The target was a TscA family antitoxin from a type II toxin-antitoxin system of Mammaliicoccus.

Target sequence: MNKEQLETLNVIAYTLNMNSNDKSEVYDFSIMEDGKINHYKINREEHLNHVIDWAVQELSNNFDLGGEEKC

Starting antibody Fv, numbered sequentially along each chain: VH: DVQLQESGPGLVKPSQSLSLTCTVTGYSITIKYYYNWIRQFPGNKLEWMGYIDNDGTTIYNPSLKSRISITRDTSKNQFFLQLNSVTTEDTATYYCAIIRLVSSYWGQGTLVTVSA VL: DIVLTQSPTIMSVSPGEKVTLTCSASSSVRYYYFYWYQQKPGSSPKVWIYSAAFLASGVPARFSGSGSGTSYSLTISSMEAEDAASYFCLQSFNTPYTFGGGTKLELK

Co-folded model of the target and the binder:
């Protein structure tokens, strides 16, 4: 595993740990829709799903995960 | 050793098209992530223009959507910028860049002047 | 678009002083999509801090980053001559990706 891959894992692990420890019930979320940024309040489950999706995307971008995996 | 190099005409007349090539060495443009064009105006403001991903899918800055095209040639390990209908406001230093989670690779930049 | 606002535009700092640069976002950005770049005259931008708080390879330990949501900062614990440069924030949370207007950090 090269230095960049190790650093990527460290960032992902840090980010997952920080969000696992954050016990807030309401989170801010913004997203671009039809050329306009819309703001939402989302619950912790939705927030953590976004974090997990990001982590999986970065793992897939930086490592060969051995084919397609479905949930 | 990853290197990106921009190339193309440094002078373009108004209403014509600006065309640039990014030549990548030491890194395959078929690797996952995004292959970006970014420009820096006089006065140092940076603008992300768009990217082409490893699958050939493009996303453009909406401010440029009707004028911009990003393409690639994977056999030459190059990706390209075309900006149509340029004006003097398009005068800038143009960079190609690969932006990854923990690293980024940028070319040295090429100045394109739009002048009559 | 998410507008990133950096202030001040120019900052003059004596050697050894603590420096804090700020970047404010018009909409909440997830901090792991937030970056700082350093640019010296005649060179392309270089990633300096990624994911709001992680130093890029080769960046001196006197640098640190912090922030979340709409408020981010870059700190230099003790100004060195080599730190004089322009610093830009970047968000890649939503397209279009956007940069801050930059802060030019000068040695007094």
């Amino acid at each position: 595993m090269n230095k960049e891959q190790l650093e990527t894992l460290n960032v992902i692990a840090y980010t997952l740990n920080m969000n696992s420890n954050d016990k807030s019930e309401v989170y801010d979320f913004s997203i671009m829709e039809d050329g306009k940024i819309n703001h939402y309040k989302i619950n912790r489950e939705e927030h953590l799903n976004h974090v997990i999706d990001w982590a999986v995307q970065e793992l897939s971008n930086n490592f060969d995960l051995g084919g397609e995996e479905k949930c | 050793d990853v290197q990106l190099q921009e190339s193309g005409p440094g002078l373009v007349k108004p209403s014509q098209s600006l065309s640039l090539t990014c030549t990548v060495t030491g890194y395959s443009i078929t690797i996952k992530y995004y292959y970006n064009w970014i420009r820096q105006f006089p006065g140092n403001k940076l603008e992300w223009m768009g990217y082409i991903d490893n699958d050939g899918t493009t996303i453009y800055n909406p401010s440029l959507k009707s004028r911009i095209s990003i393409t690639r040639d994977t056999s030459k390990n190059q990706f390209f910028l075309q900006l149509n209908s340029v004006t003097t406001e398009d005068t800038a230093t143009y960079y190609c860049a690969i932006i990854r989670l923990v690293s980024s690779y940028w070319g040295q930049g090429t100045l394109v002047t739009v002048s009559a | 678009d998410i507008v990133l606002t950096q202030s001040p535009t120019i900052m003059s700092v004596s050697p050894g002083e603590k420096v804090t640069l700020t970047c404010s976002a018009s909409s909440s950005v997830r901090y792991y999509y937030f970056y700082w770049y350093q640019q010296k005259p005649g060179s392309s931008p270089k990633v300096w801090i990624y994911s709001a708080a992680f130093l890029a390879s080769g960046v001196p330990a006197r640098f640190s980053g912090s922030g979340s949501g709409t408020s981010y900062s870059l700190t230099i614990s003790s100004m060195e001559a080599e730190d004089a440069a322009s610093y830009f924030c970047l968000q890649s949370f939503n397209t279009p990706y956007t940069f801050g207007g930059g802060t030019k950090l000068e040695l007094k």

All structures and outcomes described here were computed, and none was measured.

The first round, light F93Y + N94L, merited a look because it was predicted to improve binding. Both positions lay in CDR-L3, against the target's strands. Light Tyr93 kept the phenylalanine's packing on target Ser30 and added a hydrogen bond to its backbone. Light Asn94 had only grazed the surface, whereas leucine settled against target Ile31 and Ile37, a plausible match of hydrophobic side chains. Both mutations were carried forward.

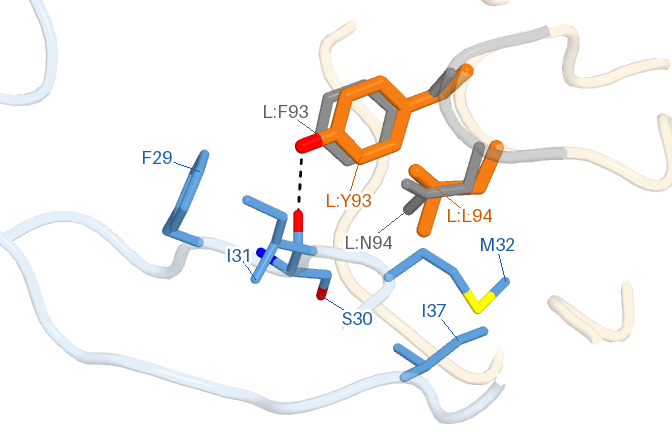
Light F93Y + N94L beside target Ser30, Ile31 and Ile37, with old side chains gray, new ones orange and target residues blue. Only one of the repeated predictions is pictured each time, with dashes for its possible hydrogen bonds; a bond that most other predictions lack is treated as absent in the text.

Carrying light S51D + L94N, the binder was predicted to attach less firmly than the best design so far. Light Asp51 in CDR-L2 packed on target Val11, which serine had scarcely reached, and hydrogen-bonded to target Thr15. Light Asn94, however, gave up the packing on target Ile31 and Ile37. That loss may have outweighed the gain, although the aspartate could have carried its own cost. The pair was dropped.

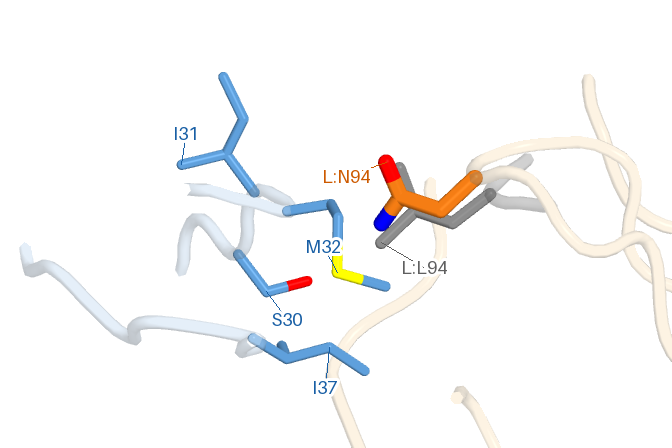
Light L94N beside target Ser30, Ile31, Met32 and Ile37.

Heavy L101N + light F54L was expected to weaken the complex and was not kept. Heavy Leu101 in CDR-H3 had rested on Val11, Trp54 and Glu58 of the target's helices, and asparagine retained only Glu58. Light Leu54 in CDR-L2 still covered target Val11 and Tyr14, as phenylalanine had. The likelier cause was therefore the polar amide facing a hydrophobic patch.

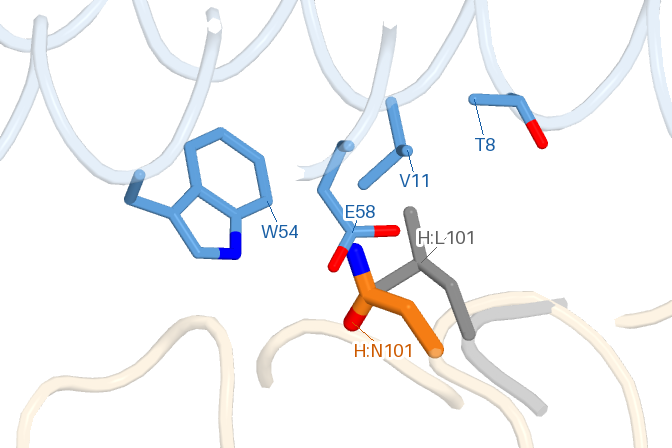
Heavy L101N beside target Val11, Trp54 and Glu58.

Light S27V + R30T, in CDR-L1, was of interest because it left predicted binding about the same. Light Val27, like the serine, only skimmed the target. Light Arg30 had packed on target Phe29 and His50 and hydrogen-bonded to His47, while threonine made no lasting contact. The arginine thus appeared dispensable, but the best design so far stood.

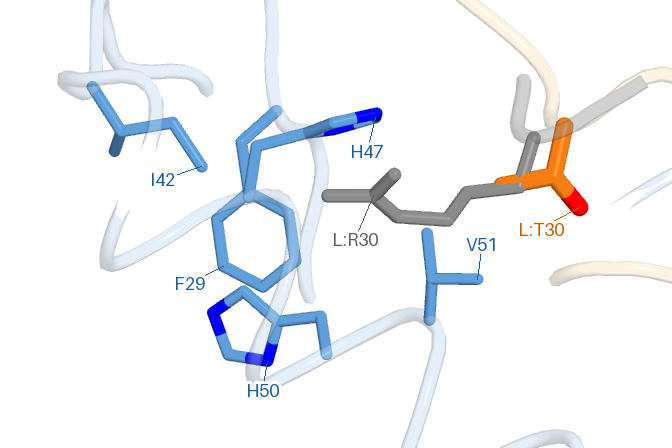
Light R30T beside target Phe29, His47 and His50.

With heavy K32S + V102N, the binder was predicted to hold far less firmly, and the pair was discarded. Heavy Lys32 in CDR-H1 had leaned on target Asn61, and heavy Val102 in CDR-H3 on target Glu4 and Glu7. Both replacements were small and polar, which may have cost nonpolar packing, but the variant had no reliable modelled pose from which to read a cause.

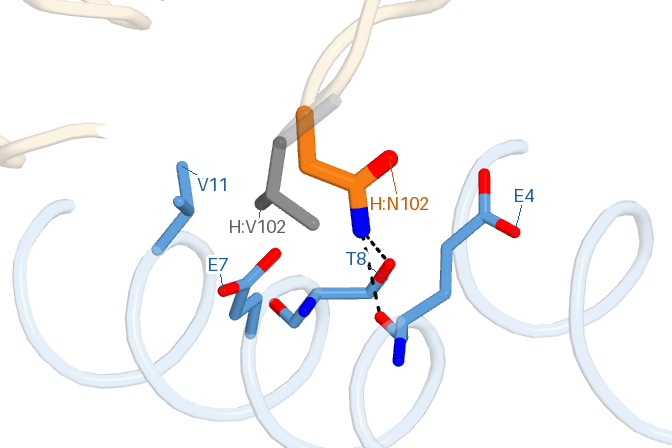
Heavy V102N beside target Glu4, Glu7, Thr8 and Val11.

Light Y32A + F54L was expected to weaken the complex greatly and was set aside. Light Tyr32 in CDR-L1 had spanned target Thr15 and Trp54, but alanine reached only Trp54. Light Leu54 this time lost target Tyr14 and merely brushed Val11. Removing both rings probably left the helical surface poorly covered.

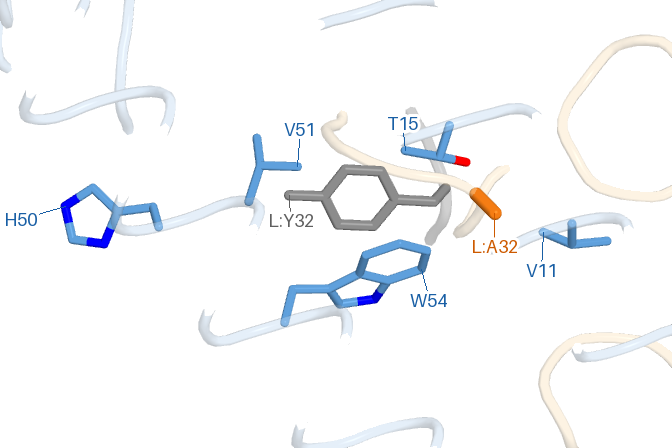
Light Y32A beside target Thr15 and Trp54.

Light R30S + L94N drew attention because it sharply impaired predicted binding. Light Ser30 lost the arginine's contacts, light Asn94 again failed to pack on target Ile31 and Ile37, and light Ser28 lost its backbone hydrogen bond to target Ser30. Since the arginine had been replaced harmlessly before, a loosened hold on the strands seemed the better explanation. Neither mutation was retained.

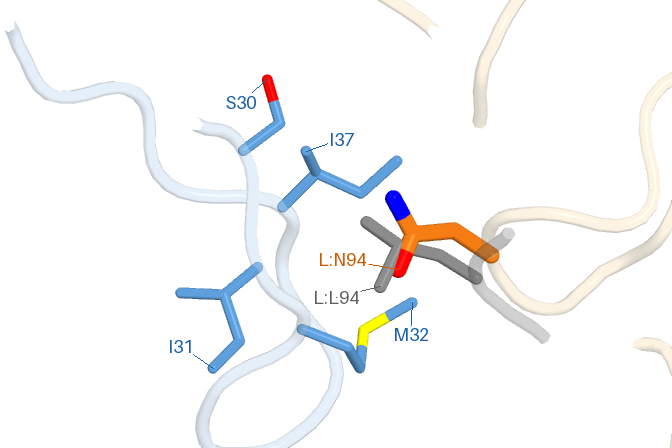
Light L94N beside target Ser30, Ile31 and Ile37.

Bearing light Y31F + A53P, the binder was predicted to attach more firmly. In CDR-L1, light Phe31 gave up the tyrosine's hydrogen bond to target Asn19, kept its packing on Thr15 and also reached Tyr14. In CDR-L2, light Pro53 packed on target Tyr14, where alanine had made no stable contact. Phenyl and proline rings both pair well with aromatic side chains, so enclosing that tyrosine plausibly helped. This became the best design so far.

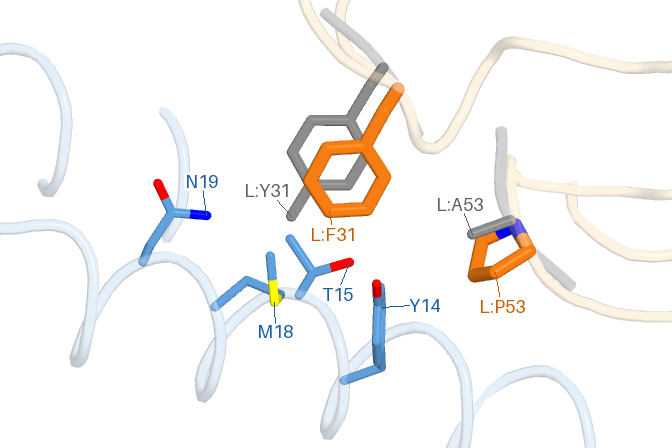
Light Y31F + A53P beside target Tyr14, Thr15 and Asn19.

Light P53K + L94N was expected to weaken the complex and was not adopted. Light Lys53 still lay against target Tyr14, but light Asn94 surrendered the leucine's packing on target Ser30, Ile31 and Ile37. Every return to asparagine had now accompanied a decline, which argued for leucine, though the mutation was never tested alone.

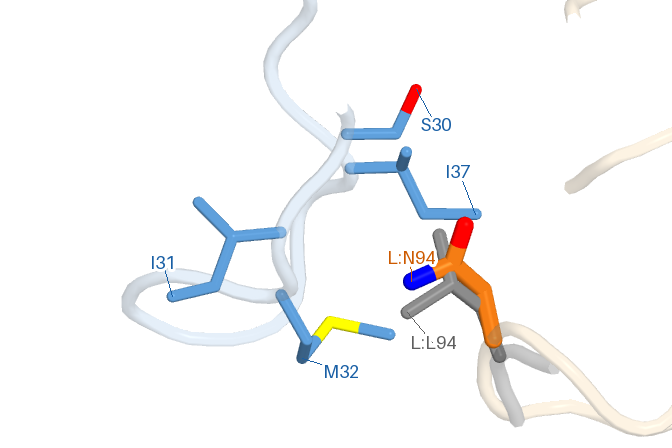
Light L94N beside target Ser30, Ile31 and Ile37.

Heavy I29K + light R30A was notable because it improved predicted binding. Heavy position 29 in CDR-H1 had no persistent target contact as either isoleucine or lysine. Light Ala30 lost the arginine's hydrogen bond to target His47, and heavy Tyr33 lost its bonds to target Glu58 and Asn62. The contacts did not explain the gain. Both mutations entered the best design so far.

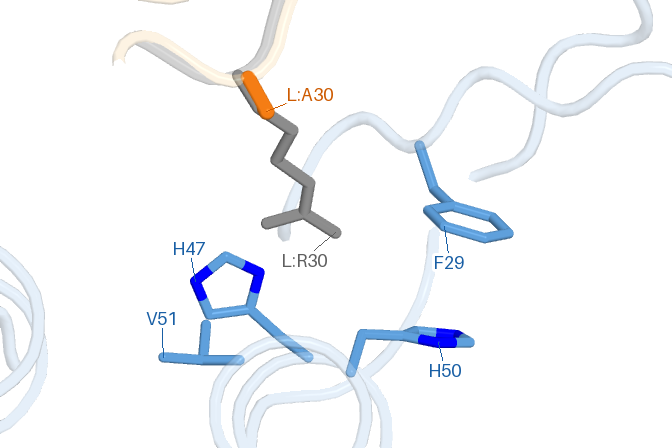
Light R30A beside target Phe29, His47 and His50.

Carrying heavy L101A + light F54H, the binder was predicted to attach much less firmly, so neither was kept. Heavy Ala101 lost target Val11 and Trp54 and hardly met Glu58. The more polar light His54 stayed on target Val11 and Tyr14 but lost Asn10, and light Tyr33 lost its hydrogen bonds to target Trp54 and Glu58. Together with the earlier asparagine, this suggested that heavy position 101 needed hydrophobic bulk.

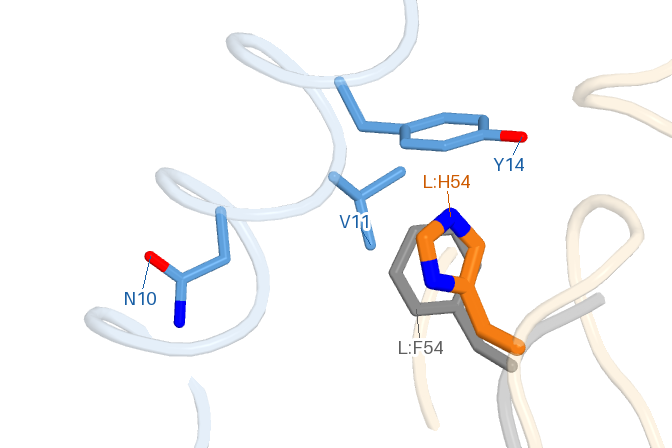
Light F54H beside target Asn10, Val11 and Tyr14.

Light S28Y + Y32N was expected to weaken the complex markedly and was passed over. Light Tyr28 preserved the backbone hydrogen bond to target Ser30 and added packing on target Asp28. Light Asn32 traded the ring's packing on target Thr15 and Trp54 for a hydrogen bond to Thr15, while neighbouring light Phe31 slipped off target Tyr14 and Thr15. A polar bond was apparently a poor substitute for the ring.

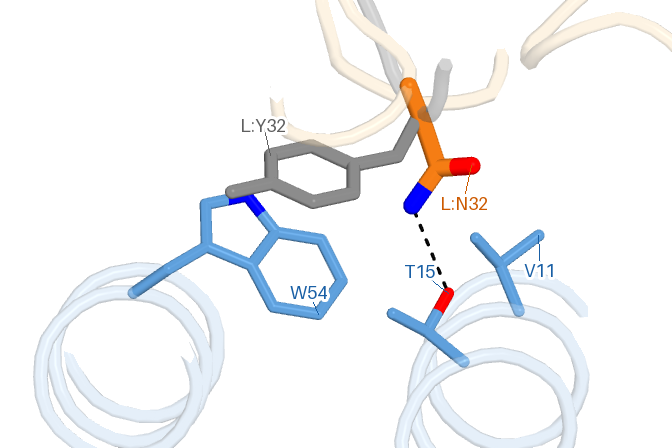
Light Y32N beside target Val11, Thr15 and Trp54.

Light P53A + Y93F, which restored the starting residues there, was instructive because it impaired predicted binding. Light Ala53 fell away from target Tyr14. Light Phe93, lacking the hydroxyl, lost the bond to the backbone of target Ser30 and most of its packing, and nearby light Ser27, Ser28 and Leu94 also lost contacts with the strands. The cost could not be divided between the mutations, and proline and tyrosine both stayed.

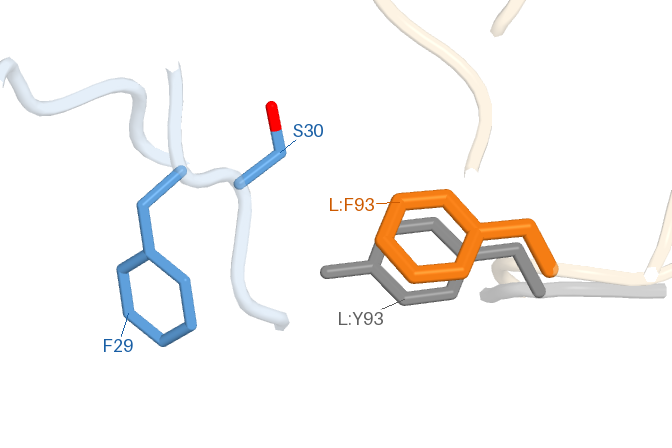
Light Y93F beside target Phe29 and Ser30.

With heavy Y105V + light Y33F, the binder was predicted to grip far less firmly. Heavy Tyr105 in CDR-H3 had hydrogen-bonded to target Glu4, whereas valine made no regular contact. Light Phe33 in CDR-L1 still packed on target Trp54 but lost the tyrosine's hydrogen bonds to Trp54 and Glu58. Either hydroxyl, or both, may have anchored the binder to the acidic helices. The tyrosines were retained.

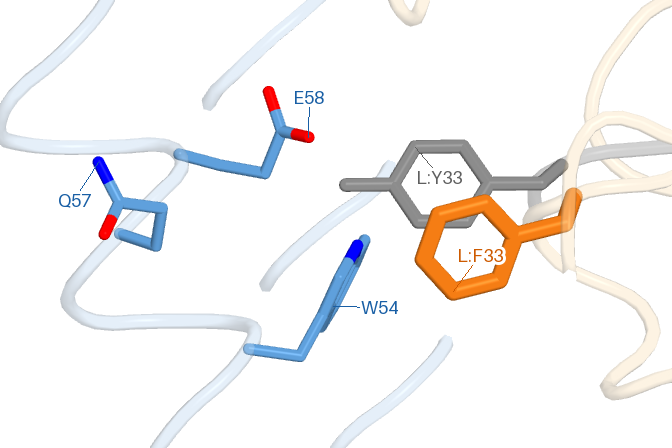
Light Y33F beside target Trp54, Gln57 and Glu58.

Light Y33I + F54D was expected to weaken the complex severely and was not carried forward. Light Ile33 likewise packed on target Trp54 without the hydrogen bonds. Light Asp54 abandoned target Asn10 and Tyr14 and only grazed Val11, and the whole pose shifted. A short, charged side chain probably suited this largely nonpolar patch badly.

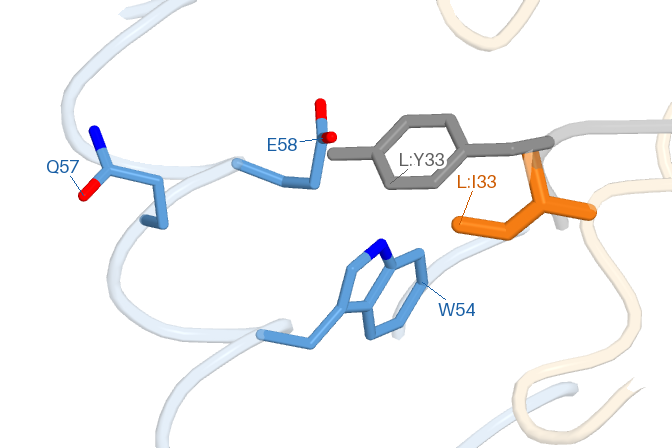
Light Y33I beside target Trp54, Gln57 and Glu58.

The best design overall came from round 10 and carried heavy I29K with light R30A + Y31F + A53P + F93Y + N94L. Its predicted binding was far better than that of the starting design, and its interface was modelled with confidence.

Final design: VH: DVQLQESGPGLVKPSQSLSLTCTVTGYSKTIKYYYNWIRQFPGNKLEWMGYIDNDGTTIYNPSLKSRISITRDTSKNQFFLQLNSVTTEDTATYYCAIIRLVSSYWGQGTLVTVSA VL: DIVLTQSPTIMSVSPGEKVTLTCSASSSVAFYYFYWYQQKPGSSPKVWIYSAPFLASGVPARFSGSGSGTSYSLTISSMEAEDAASYFCLQSYLTPYTFGGGTKLELK

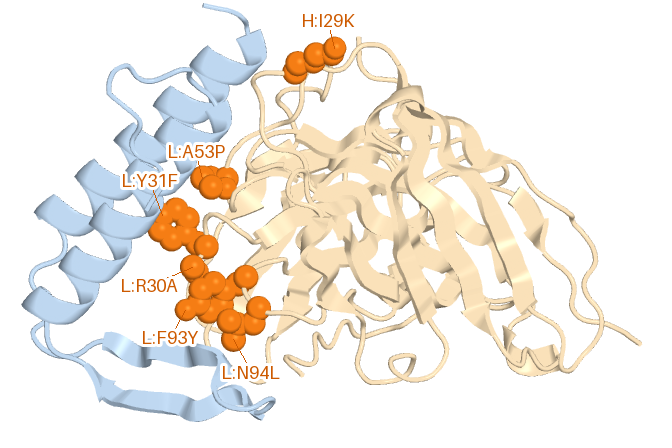
The whole final complex, with the target pale blue, the binder pale orange and side chains that differ from the start as orange spheres.

The predictions favored broad nonpolar cover of the target's helices around Val11, Tyr14, Thr15 and Trp54, supplied by heavy Leu101 and Val102 and by the rings of light Phe31, Tyr32, Pro53 and Phe54. The target's acidic residues were met by polar partners: Glu4 by a salt bridge from heavy Arg100 and hydrogen bonds from heavy Ser103 and Tyr105, and Glu58 by light Tyr33. On the strands, the favored arrangement was light Tyr93 bonding to the backbone of target Ser30, with hydrophobic light Leu94 on target Ile31 and Ile37. Light position 30 did not need a long side chain.

Because mutations came in pairs, these preferences remained inferences. The changes to avoid, as predicted, were small or polar residues at heavy position 101 and light positions 32 and 94, replacement of light Phe54, and loss of the hydroxyl of light Tyr33.